We have a protein surface that asks for several things at once. One part is acidic: Glu57, Asp66, Glu93 and Asp94 all invite positive charge. Beside it lies a greasy patch of Val17, Leu61, Met68 and Ile70, which wants to be covered. Between them run stretches of exposed backbone that need hydrogen-bonding partners. A binder has to satisfy all three without putting the wrong chemistry in the wrong place.

The target is a nuclear transport factor 2 family protein from Sphingomonadaceae, possibly one domain of it. The binder is a nanobody, which meets it mainly through its three variable loops, CDR1 to CDR3. Every structure and every binding effect I describe is a computer prediction, not a laboratory result. Residues are numbered straight along each chain, not by an antibody scheme.

The target sequence: MSAEDNKALLRAYFQDVSDGRTADAWDKLAEDALWTVPGHSPLAGTYTKDELAALTERTILARLKDGMTITVKGMVAEGDKVAVEFESRGEREDGKVYAMPYHFLFTVKDGKLWRCVEYLDTHHYVDVILN

The starting nanobody, our first incumbent: QVQLVESGGGLVQPGGSLRLSCAASGFTFSDYKMGWYRQAPGKQRELVARFSGDDYTYYADSVKGRFTISGDNAKNTVYLQMNSLKPEDTAVYYCNAKKKRLFPSEDTEYYWGQGTQVTVSS

The two are predicted to dock like this:
């Protein structure tokens, strides 16, 4: 697929996310997808598709009152890679705000999201989601 | 069919305790956040406590340190232990189930129980 085709796939993915079509977004991940959070925070690790779903349930779904909204800031693509800058915002029941700057580096394979390396403000994640 | 059935309300003196129960059926219990609301006469219904997965809990400032929400997944039941009760706690208490969602644009579902009366007076 071309770099423009790969960007279109990521635009469709983030549109599914923004519209609440979580099953459609989920289906864009390859069945053997791996999701990596680098670094040394408690979130750090490499997750299978099922492990990512379980992590999301016990963290974001549990902690944020109504989940989070997503704002894509930009995308850059080269070869099979797409880098996406975006932000998310959500609130806890007690009113504490989750306002996260993200950078995801995706690798596309066979028209699916095959790999993701997730960069985020891990101090903010620990402070708002884990504490 | 979704059902939430509250029990455990009653009349109690100031300083006393009550334990409310909410038996849930008709949905996958782990897909929902369970909570307790209360409504005093002439007042708006207010969130008292919410149990949101893996030990995350919320309490209204007016009940912190006195009320404890807990759950028993094997019984599909959520509890509200109410200690050191005050006349101001007098209200109808409602169990609530709110479907978890990752994004606000997802459809959400709310279910309410019938309510149980708690009266705190001398």
């Amino acid at each position: 697929m071309s770099a423009e085709d790969n960007k279109a796939l990521l635009r469709a993915y983030f549109q599914d996310v923004s519209d609440g079509r979580t099953a459609d977004a989920w289906d864009k991940l390859a069945e053997d997808a791996l999701w990596t959070v680098p670094g040394h925070s408690p979130l750090a690790g490499t997750y299978t598709k099922d492990e990512l779903a379980a992590l999301t349930e016990r963290t974001i779904l549990a902690r944020l009152k109504d989940g989070m909204t997503i704002t894509v800031k930009g995308m850059v693509a080269e070869g099979d890679k797409v880098a996406v800058e975006f932000e998310s915002r959500g609130e806890r029941e007690d009113g504490k705000v989750y306002a996260m700057p993200y950078h995801f580096l995706f690798t596309v394979k066979d028209g699916k999201l095959w790999r993701c390396v997730e960069y985020l403000d891990t101090h903010h994640y620990v402070d708002v989601i884990l504490n | 069919q979704v059902q939430l059935v509250e029990s455990g309300g009653g009349l109690v003196q100031p300083g006393g305790s009550l334990r409310l129960s909410c038996a849930a059926s008709g949905f996958t219990f782990s897909d929902y956040k369970m909570g307790w609301y209360r409504q005093a006469p002439g007042k708006q219904r207010e969130l008292v406590a919410r149990f949101s997965g893996d030990d995350y809990t919320y309490y209204a400032d007016s009940v912190k340190g006195r009320f404890t929400i807990s759950g028993d997944n094997a019984k599909n039941t959520v509890y509200l232990q109410m200690n050191s009760l005050k006349p101001e706690d007098t209200a109808v208490y409602y169990c609530n189930a709110k479907k978890k969602r990752l994004f606000p644009s997802e459809d959400t579902e709310y279910y309410w129980g019938q309510g149980t009366q708690v009266t705190v007076s001398s």

We begin in CDR3 with P104A. The binder's Pro104 rests against the target's Met68 and Thr69. The binder with P104A should, by prediction, bind the target more avidly than the incumbent. Ala104 now pairs backbone to backbone with Met68. Proline lacks the backbone hydrogen that alanine has, which may be why the pairing appears only now. P104A becomes the incumbent.

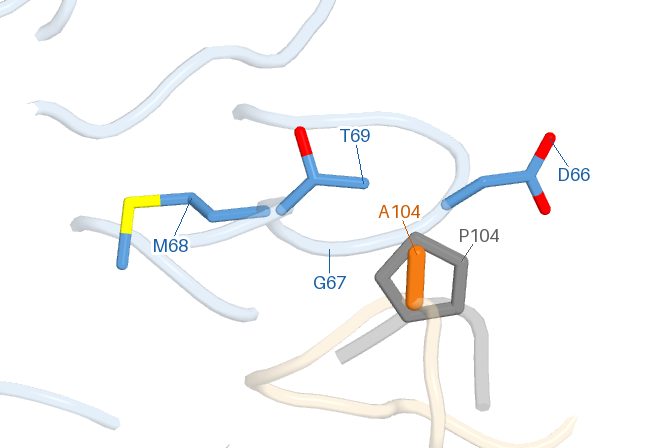
Close-up of P104A, with the old side chain in gray, the new one in orange and the target's Asp66, Gly67, Met68 and Thr69 in blue. In every panel, a dashed line is a polar contact in that particular model; the text goes by what most predictions agree on, which may be fewer bonds.

Next, K33V/D54Y/F103I. Binder Lys33, in CDR1, hydrogen-bonds to the backbone of target Leu61 and Leu64 and lies on Ala62. Asp54, in CDR2, only grazes Arg58. Phe103, in CDR3, covers Val17, Thr22, Met68 and Ile70. With these changes, the binder is predicted to bind the target far less tightly. Val33 just brushes Leu61, Tyr54 reaches Glu57 and Arg58, and Ile103 touches Val17, Ser18 and Ile70. Binder Arg101 also loses its contacts with Asp66. Valine cannot replace lysine's hydrogen bonds, a likely part of the cost, though three changes came together. The incumbent stays.

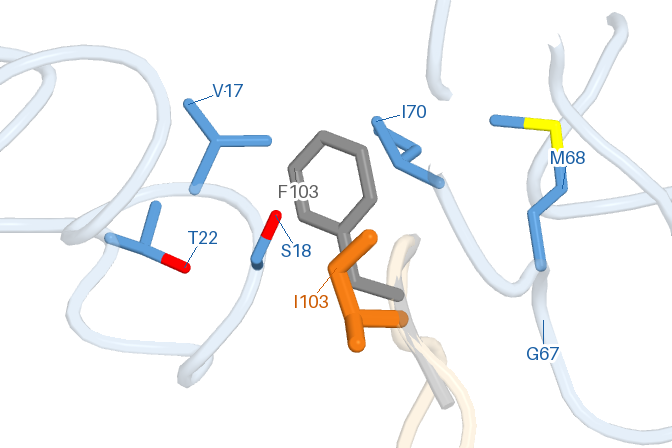
Close-up of F103I, with the target's Val17, Ser18, Thr22, Gly67, Met68 and Ile70.

Now D55G, in CDR2, where the binder's Asp55 has no lasting contact with the target. The D55G variant is predicted to keep its affinity, about level with the incumbent. Gly55 touches nothing either, although neighboring Tyr56 now reaches Ala62 and the backbone of Ile129. A residue that makes no contact may simply have little to lose. We don't carry it forward.

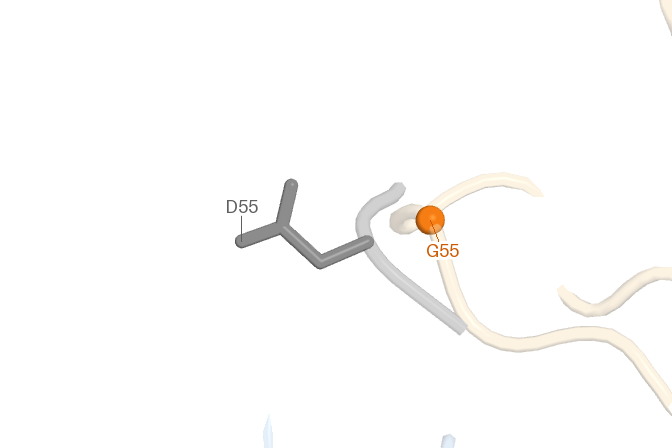
Close-up of D55G, where no target residue is close enough to be drawn.

The next mutant is S30R/A104H. Binder Ser30, in CDR1, skims Glu57, while Ala104 holds its backbone pairing with Met68. Computed scoring of S30R/A104H against the target places it below the incumbent. Arg30 finds no stable partner, despite the acid nearby. His104 keeps the pairing and adds Thr69, but Arg101 loses its salt bridge with Asp66. The bulk of histidine may disturb its neighbors; the two changes are not separated. The incumbent holds.

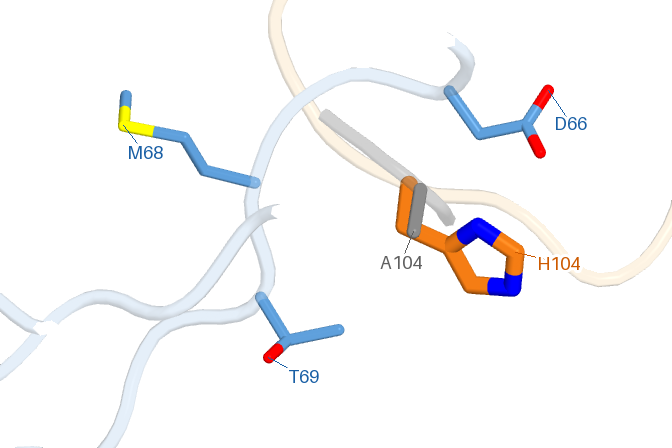
Close-up of A104H, with the target's Asp66, Met68 and Thr69.

Then K98N/R101W, both in CDR3. Binder Lys98 and Arg101 each form a salt bridge with Asp66, and each also hydrogen-bonds to backbone there, Lys98 at Lys65 and Arg101 at Asp66. The K98N/R101W variant is expected to associate much less readily than the incumbent. The model gives no trustworthy placement, so there are no new contacts to read. Still, removing two positive charges that face an acid is a plausible cause. We keep the incumbent.

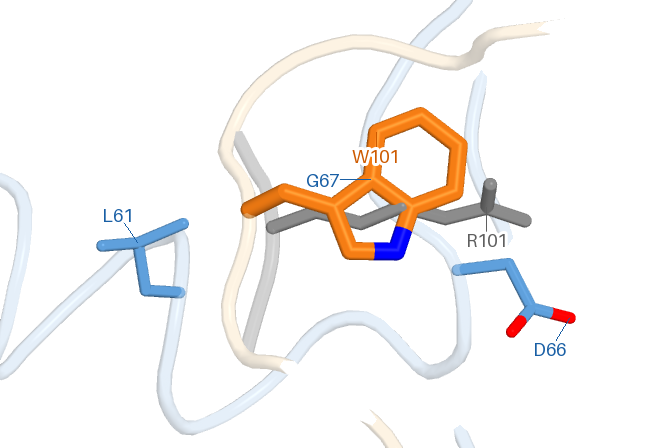
Close-up of R101W, with the target's Leu61, Asp66 and Gly67.

Next is K33A/D55E/A104P. Lys33 holds the backbone of Leu61 and Leu64, Asp55 touches nothing, and Ala104 pairs with Met68. The binder with K33A/D55E/A104P should, on the model's account, bind the target far less avidly than the incumbent. Again the predicted placement can't be trusted. Alanine at 33 cannot make lysine's hydrogen bonds, which probably hurts, but the shares of blame remain unknown. Nothing is carried forward.

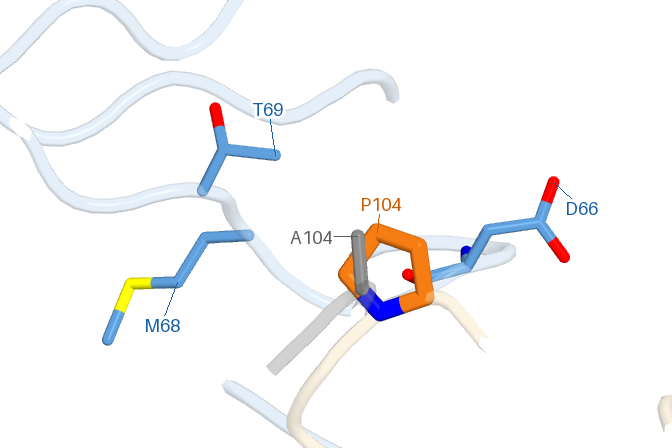
Close-up of A104P, with the target's Asp66, Met68 and Thr69.

A single change now: E106D, late in CDR3. Binder Glu106 lies on Gly20 and Thr22 and hydrogen-bonds to Thr22. With E106D, the binder is predicted to bind the target less tightly. Asp106 makes no lasting contact, and neighboring Ser105 loses its hydrogen bonds to the backbone of Val17 and Gly20. Lys98 does gain a salt bridge with Glu93. Aspartate has the same charge but is shorter, so reach is the likely problem. The incumbent remains.

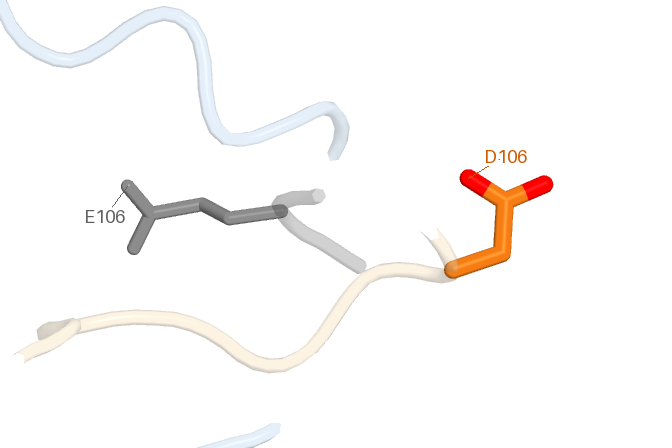
Close-up of E106D, with the old binder laid onto the new pose and no target residue close enough to be drawn.

We see that change again in E106D/T108R/Y110D. Glu106 makes the contacts just described; binder Thr108 and Tyr110 make none. The E106D/T108R/Y110D variant is predicted to lose affinity. Arg108 does form a salt bridge with Asp66, as opposite charges should, but Asp106 is idle again and Asp110 touches nothing. One new bridge apparently does not make up for the rest. We stay with the incumbent.

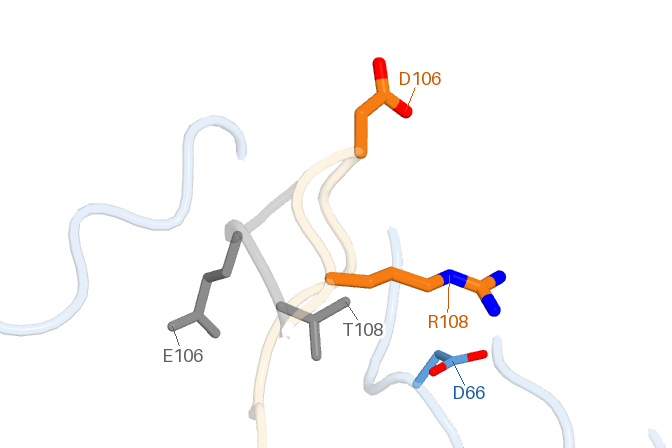
Close-up of E106D and T108R, with the old binder laid onto the new pose and the target's Asp66.

Back to CDR2 for Y56D. Binder Tyr56 lies against the target's Arg63. Modelled scoring of Y56D against the target places it below the incumbent. Asp56 does what its charge suggests and forms a salt bridge with Arg63, also touching Ala62. Meanwhile, Leu102 lets go of Leu61. The lost aromatic surface may cost more than the new bridge returns. The change is dropped.

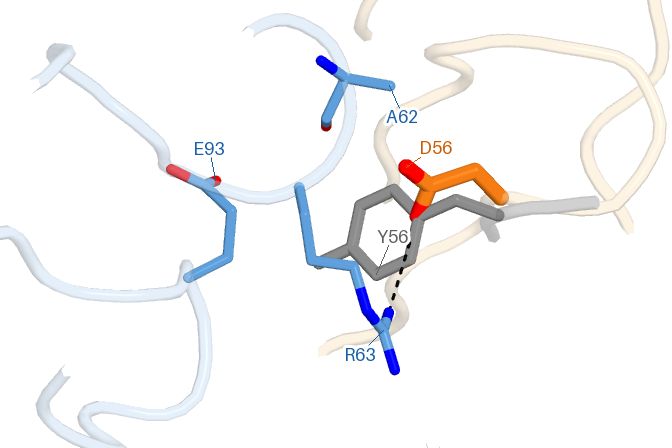
Close-up of Y56D, with the target's Ala62, Arg63 and Glu93.

Now D31S/R101K/F103M. Binder Asp31, in CDR1, has no firm contact. Arg101 holds Asp66 by salt bridge and hydrogen bond, and Phe103 covers Val17, Thr22, Met68 and Ile70. The D31S/R101K/F103M variant is expected to associate more readily than the incumbent. Ser31 grazes Glu57, Lys101 still touches Asp66 but without the bridge, and Met103 covers Val17, Met68, Thr69 and Ile70. Tyr56 also regains Ala62 and the backbone of Ile129. Taking an acid away from the neighborhood of Glu57 may help, but no variant isolates it. All three changes enter the new incumbent.

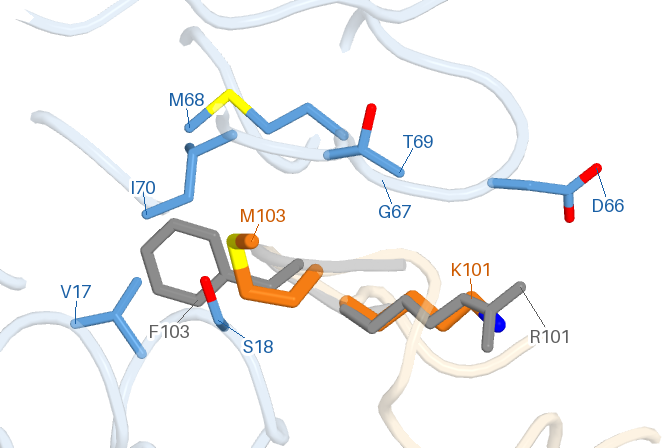
Close-up of F103M and R101K, with the target's Val17, Ser18, Asp66, Gly67, Met68, Thr69 and Ile70.

Next, D54P/D55G, side by side in CDR2. Neither binder aspartate has a lasting contact. The binder with D54P/D55G should, by prediction, bind the target more avidly than the incumbent. Yet Pro54 touches nothing and Gly55 only skims Arg63, so the contacts don't explain the gain. D55G alone made little difference in an earlier background, which points toward Pro54 or the pair, without settling it. Both changes are carried forward.

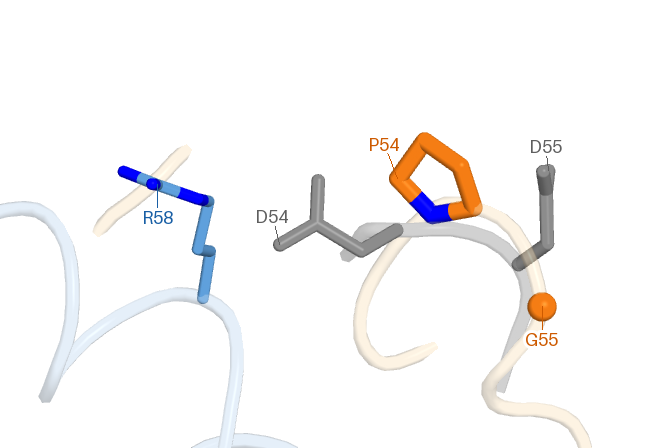
Close-up of D55G and D54P, with the target's Arg58.

Then Y56L/Y58D/E106K. Tyr56 covers Ala62 and Arg63 and hydrogen-bonds to the backbone of Ile129. Tyr58, also in CDR2, lies on Glu93 and Asp94, and Glu106 on Gly20 and Thr22. With these changes, the binder is predicted to bind the target less tightly. Leu56 keeps only Arg63, Lys106 keeps only Gly20, and Asp58 sits near Asp94. Like charges repel, so Asp58 is a reasonable suspect among the three. The incumbent survives.

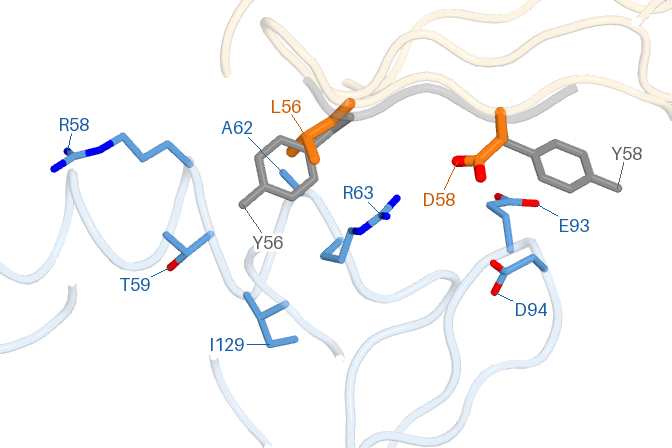
Close-up of Y56L and Y58D, with the target's Arg58, Thr59, Ala62, Arg63, Glu93, Asp94 and Ile129.

The next mutant is K33I/M103Y/S105Y. Lys33 now bonds to the backbone of Leu64 and Lys65 and lies on Ala62. Met103 covers the greasy patch, and Ser105 hydrogen-bonds to the backbone of Ser18 and Gly20 while touching Asp19. The K33I/M103Y/S105Y variant is predicted to lose affinity. Ile33 merely skims the surface. Tyr103 keeps most of its patch, and Tyr105 finds Val17, Ser18, Thr69 and the backbone of Ile70. Isoleucine's inability to hydrogen-bond may outweigh those new contacts. We move on with the same incumbent.

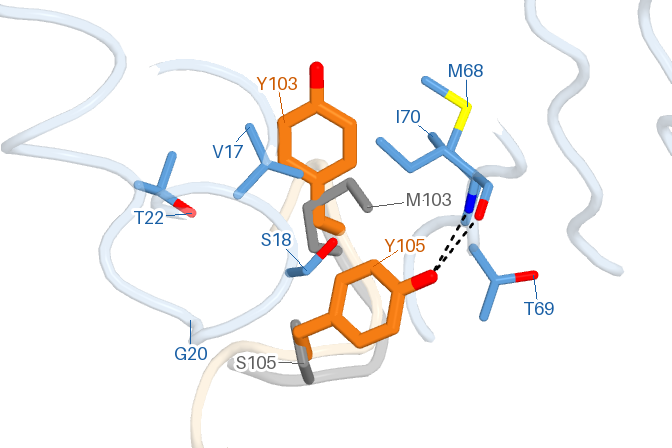
Close-up of M103Y and S105Y, with the target's Val17, Ser18, Gly20, Thr22, Met68, Thr69 and Ile70.

K33N tests that position alone, with Lys33 making the same contacts as before. Computed scoring of K33N against the target places it below the incumbent. Asn33 only grazes Leu61 and Ala62, and Ser30 loses a hydrogen bond to Glu57. Asparagine is polar but shorter and uncharged, so polarity alone seems not to be enough. Lysine stays.

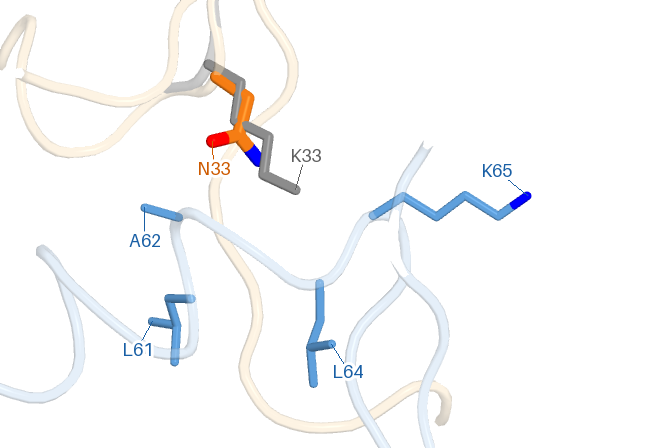
Close-up of K33N, with the target's Leu61, Ala62, Leu64 and Lys65.

Now R50S/S105P/E106D. Binder Arg50, in CDR2, forms a salt bridge with Glu93. Ser105 holds the backbone of Ser18 and Gly20, and Glu106 lies on Gly20 and Thr22. The R50S/S105P/E106D variant is expected to associate far less readily than the incumbent. Ser50 just skims Glu93, while Pro105 and Asp106 make no lasting contact. Lys33 swings to Glu93, but leaves Ala62's side chain and Lys65. Losing arginine's charge opposite an acid probably contributes, within a bundle of three. The incumbent stands.

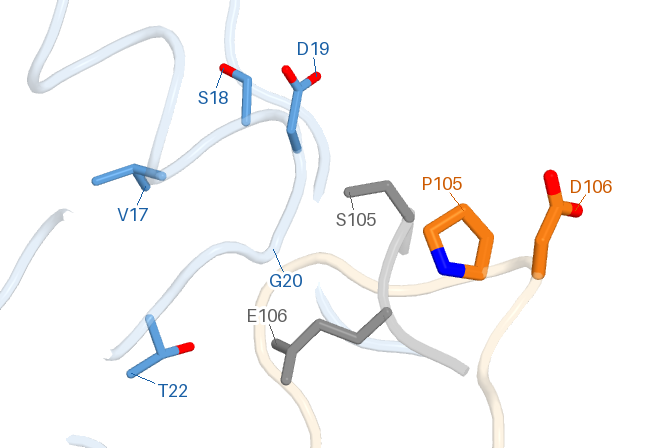
Close-up of S105P and E106D, with the target's Val17, Ser18, Asp19, Gly20 and Thr22.

Next, S31T/S105N. Ser31 hydrogen-bonds to Glu57, and Ser105 makes the contacts just described. The binder with S31T/S105N should, by prediction, bind the target about as avidly as the incumbent. Thr31 only skims Glu57, but Asn105 keeps both backbone hydrogen bonds. Both replacements stay polar, which may be why so little changes. The incumbent is kept.

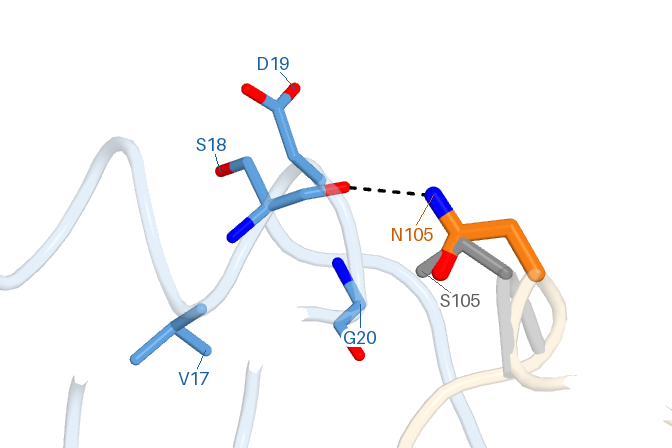
Close-up of S105N, with the target's Val17, Ser18, Asp19 and Gly20.

And S52V, in CDR2. Binder Ser52 lies on Ala62 and hydrogen-bonds to its backbone. With S52V, the binder is predicted to bind the target less tightly. Val52 still covers Ala62, but the hydrogen bond is gone, and valine's side chain has no means of making one. Tyr56 shifts from Ala62 to Leu130, and Ser30 loses Glu57. The change is not kept.

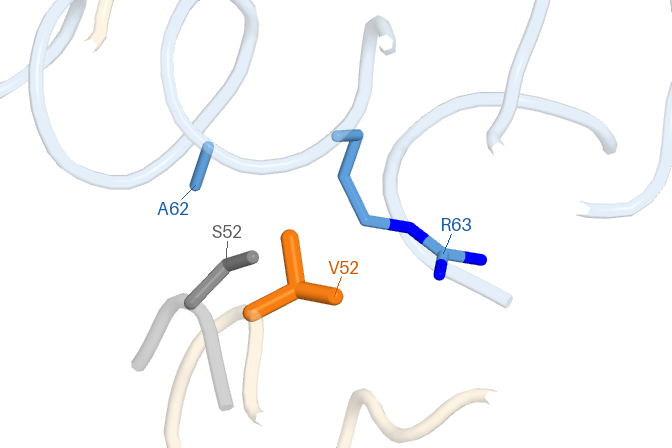
Close-up of S52V, with the target's Ala62 and Arg63.

That was the last mutant, so the overall best is the incumbent that came out of D54P/D55G. It carries D31S, D54P, D55G, R101K, F103M and P104A, and is predicted to bind far better than the starting nanobody.

The final binder: QVQLVESGGGLVQPGGSLRLSCAASGFTFSSYKMGWYRQAPGKQRELVARFSGPGYTYYADSVKGRFTISGDNAKNTVYLQMNSLKPEDTAVYYCNAKKKKLMASEDTEYYWGQGTQVTVSS

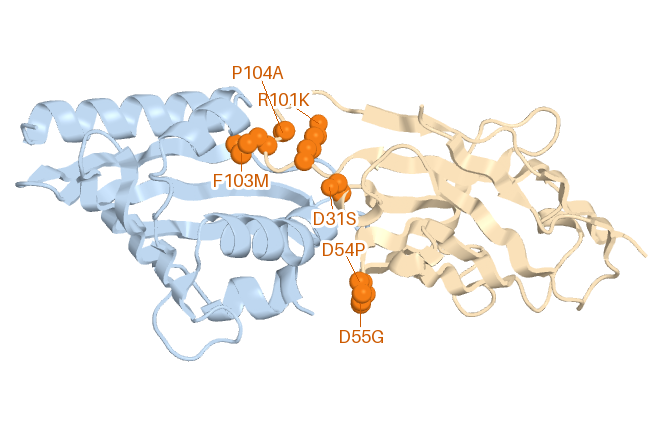
The whole final complex, with the target in pale blue, the binder in pale orange and the side chains that differ from the start as orange spheres.

So what does this target want? The predictions favor positive charge facing its acids: Arg50 toward Glu93, and Lys98 and a basic residue at 101 toward Asp66. The losses at 50, 98 and 101 came in bundles, so their separate weights are unknown. Lys33 has firmer support: asparagine fails there alone, and valine, alanine and isoleucine all appear in losing bundles. It wants a long side chain that can reach backbone.

Position 52 favors a small hydrogen-bonding residue, since valine loses on its own. Position 105 seems to want something small and polar; asparagine is tolerated, while tyrosine and proline appear only in losing company. Tyrosine suits 56, where aspartate fails alone, and probably 58, beside two acids. Position 103 wants greasy bulk, with methionine in the best design. Position 104 favors alanine over proline, leaving the backbone free to pair with Met68. At 106, keep glutamate, because even aspartate falls short.

What to avoid, then, is extra acid near Glu57, Glu93 or Asp94, and any trade of a well-placed hydrogen bond for plain grease. And Pro54 with Gly55 reminds us that a predicted gain can come without any contact to explain it.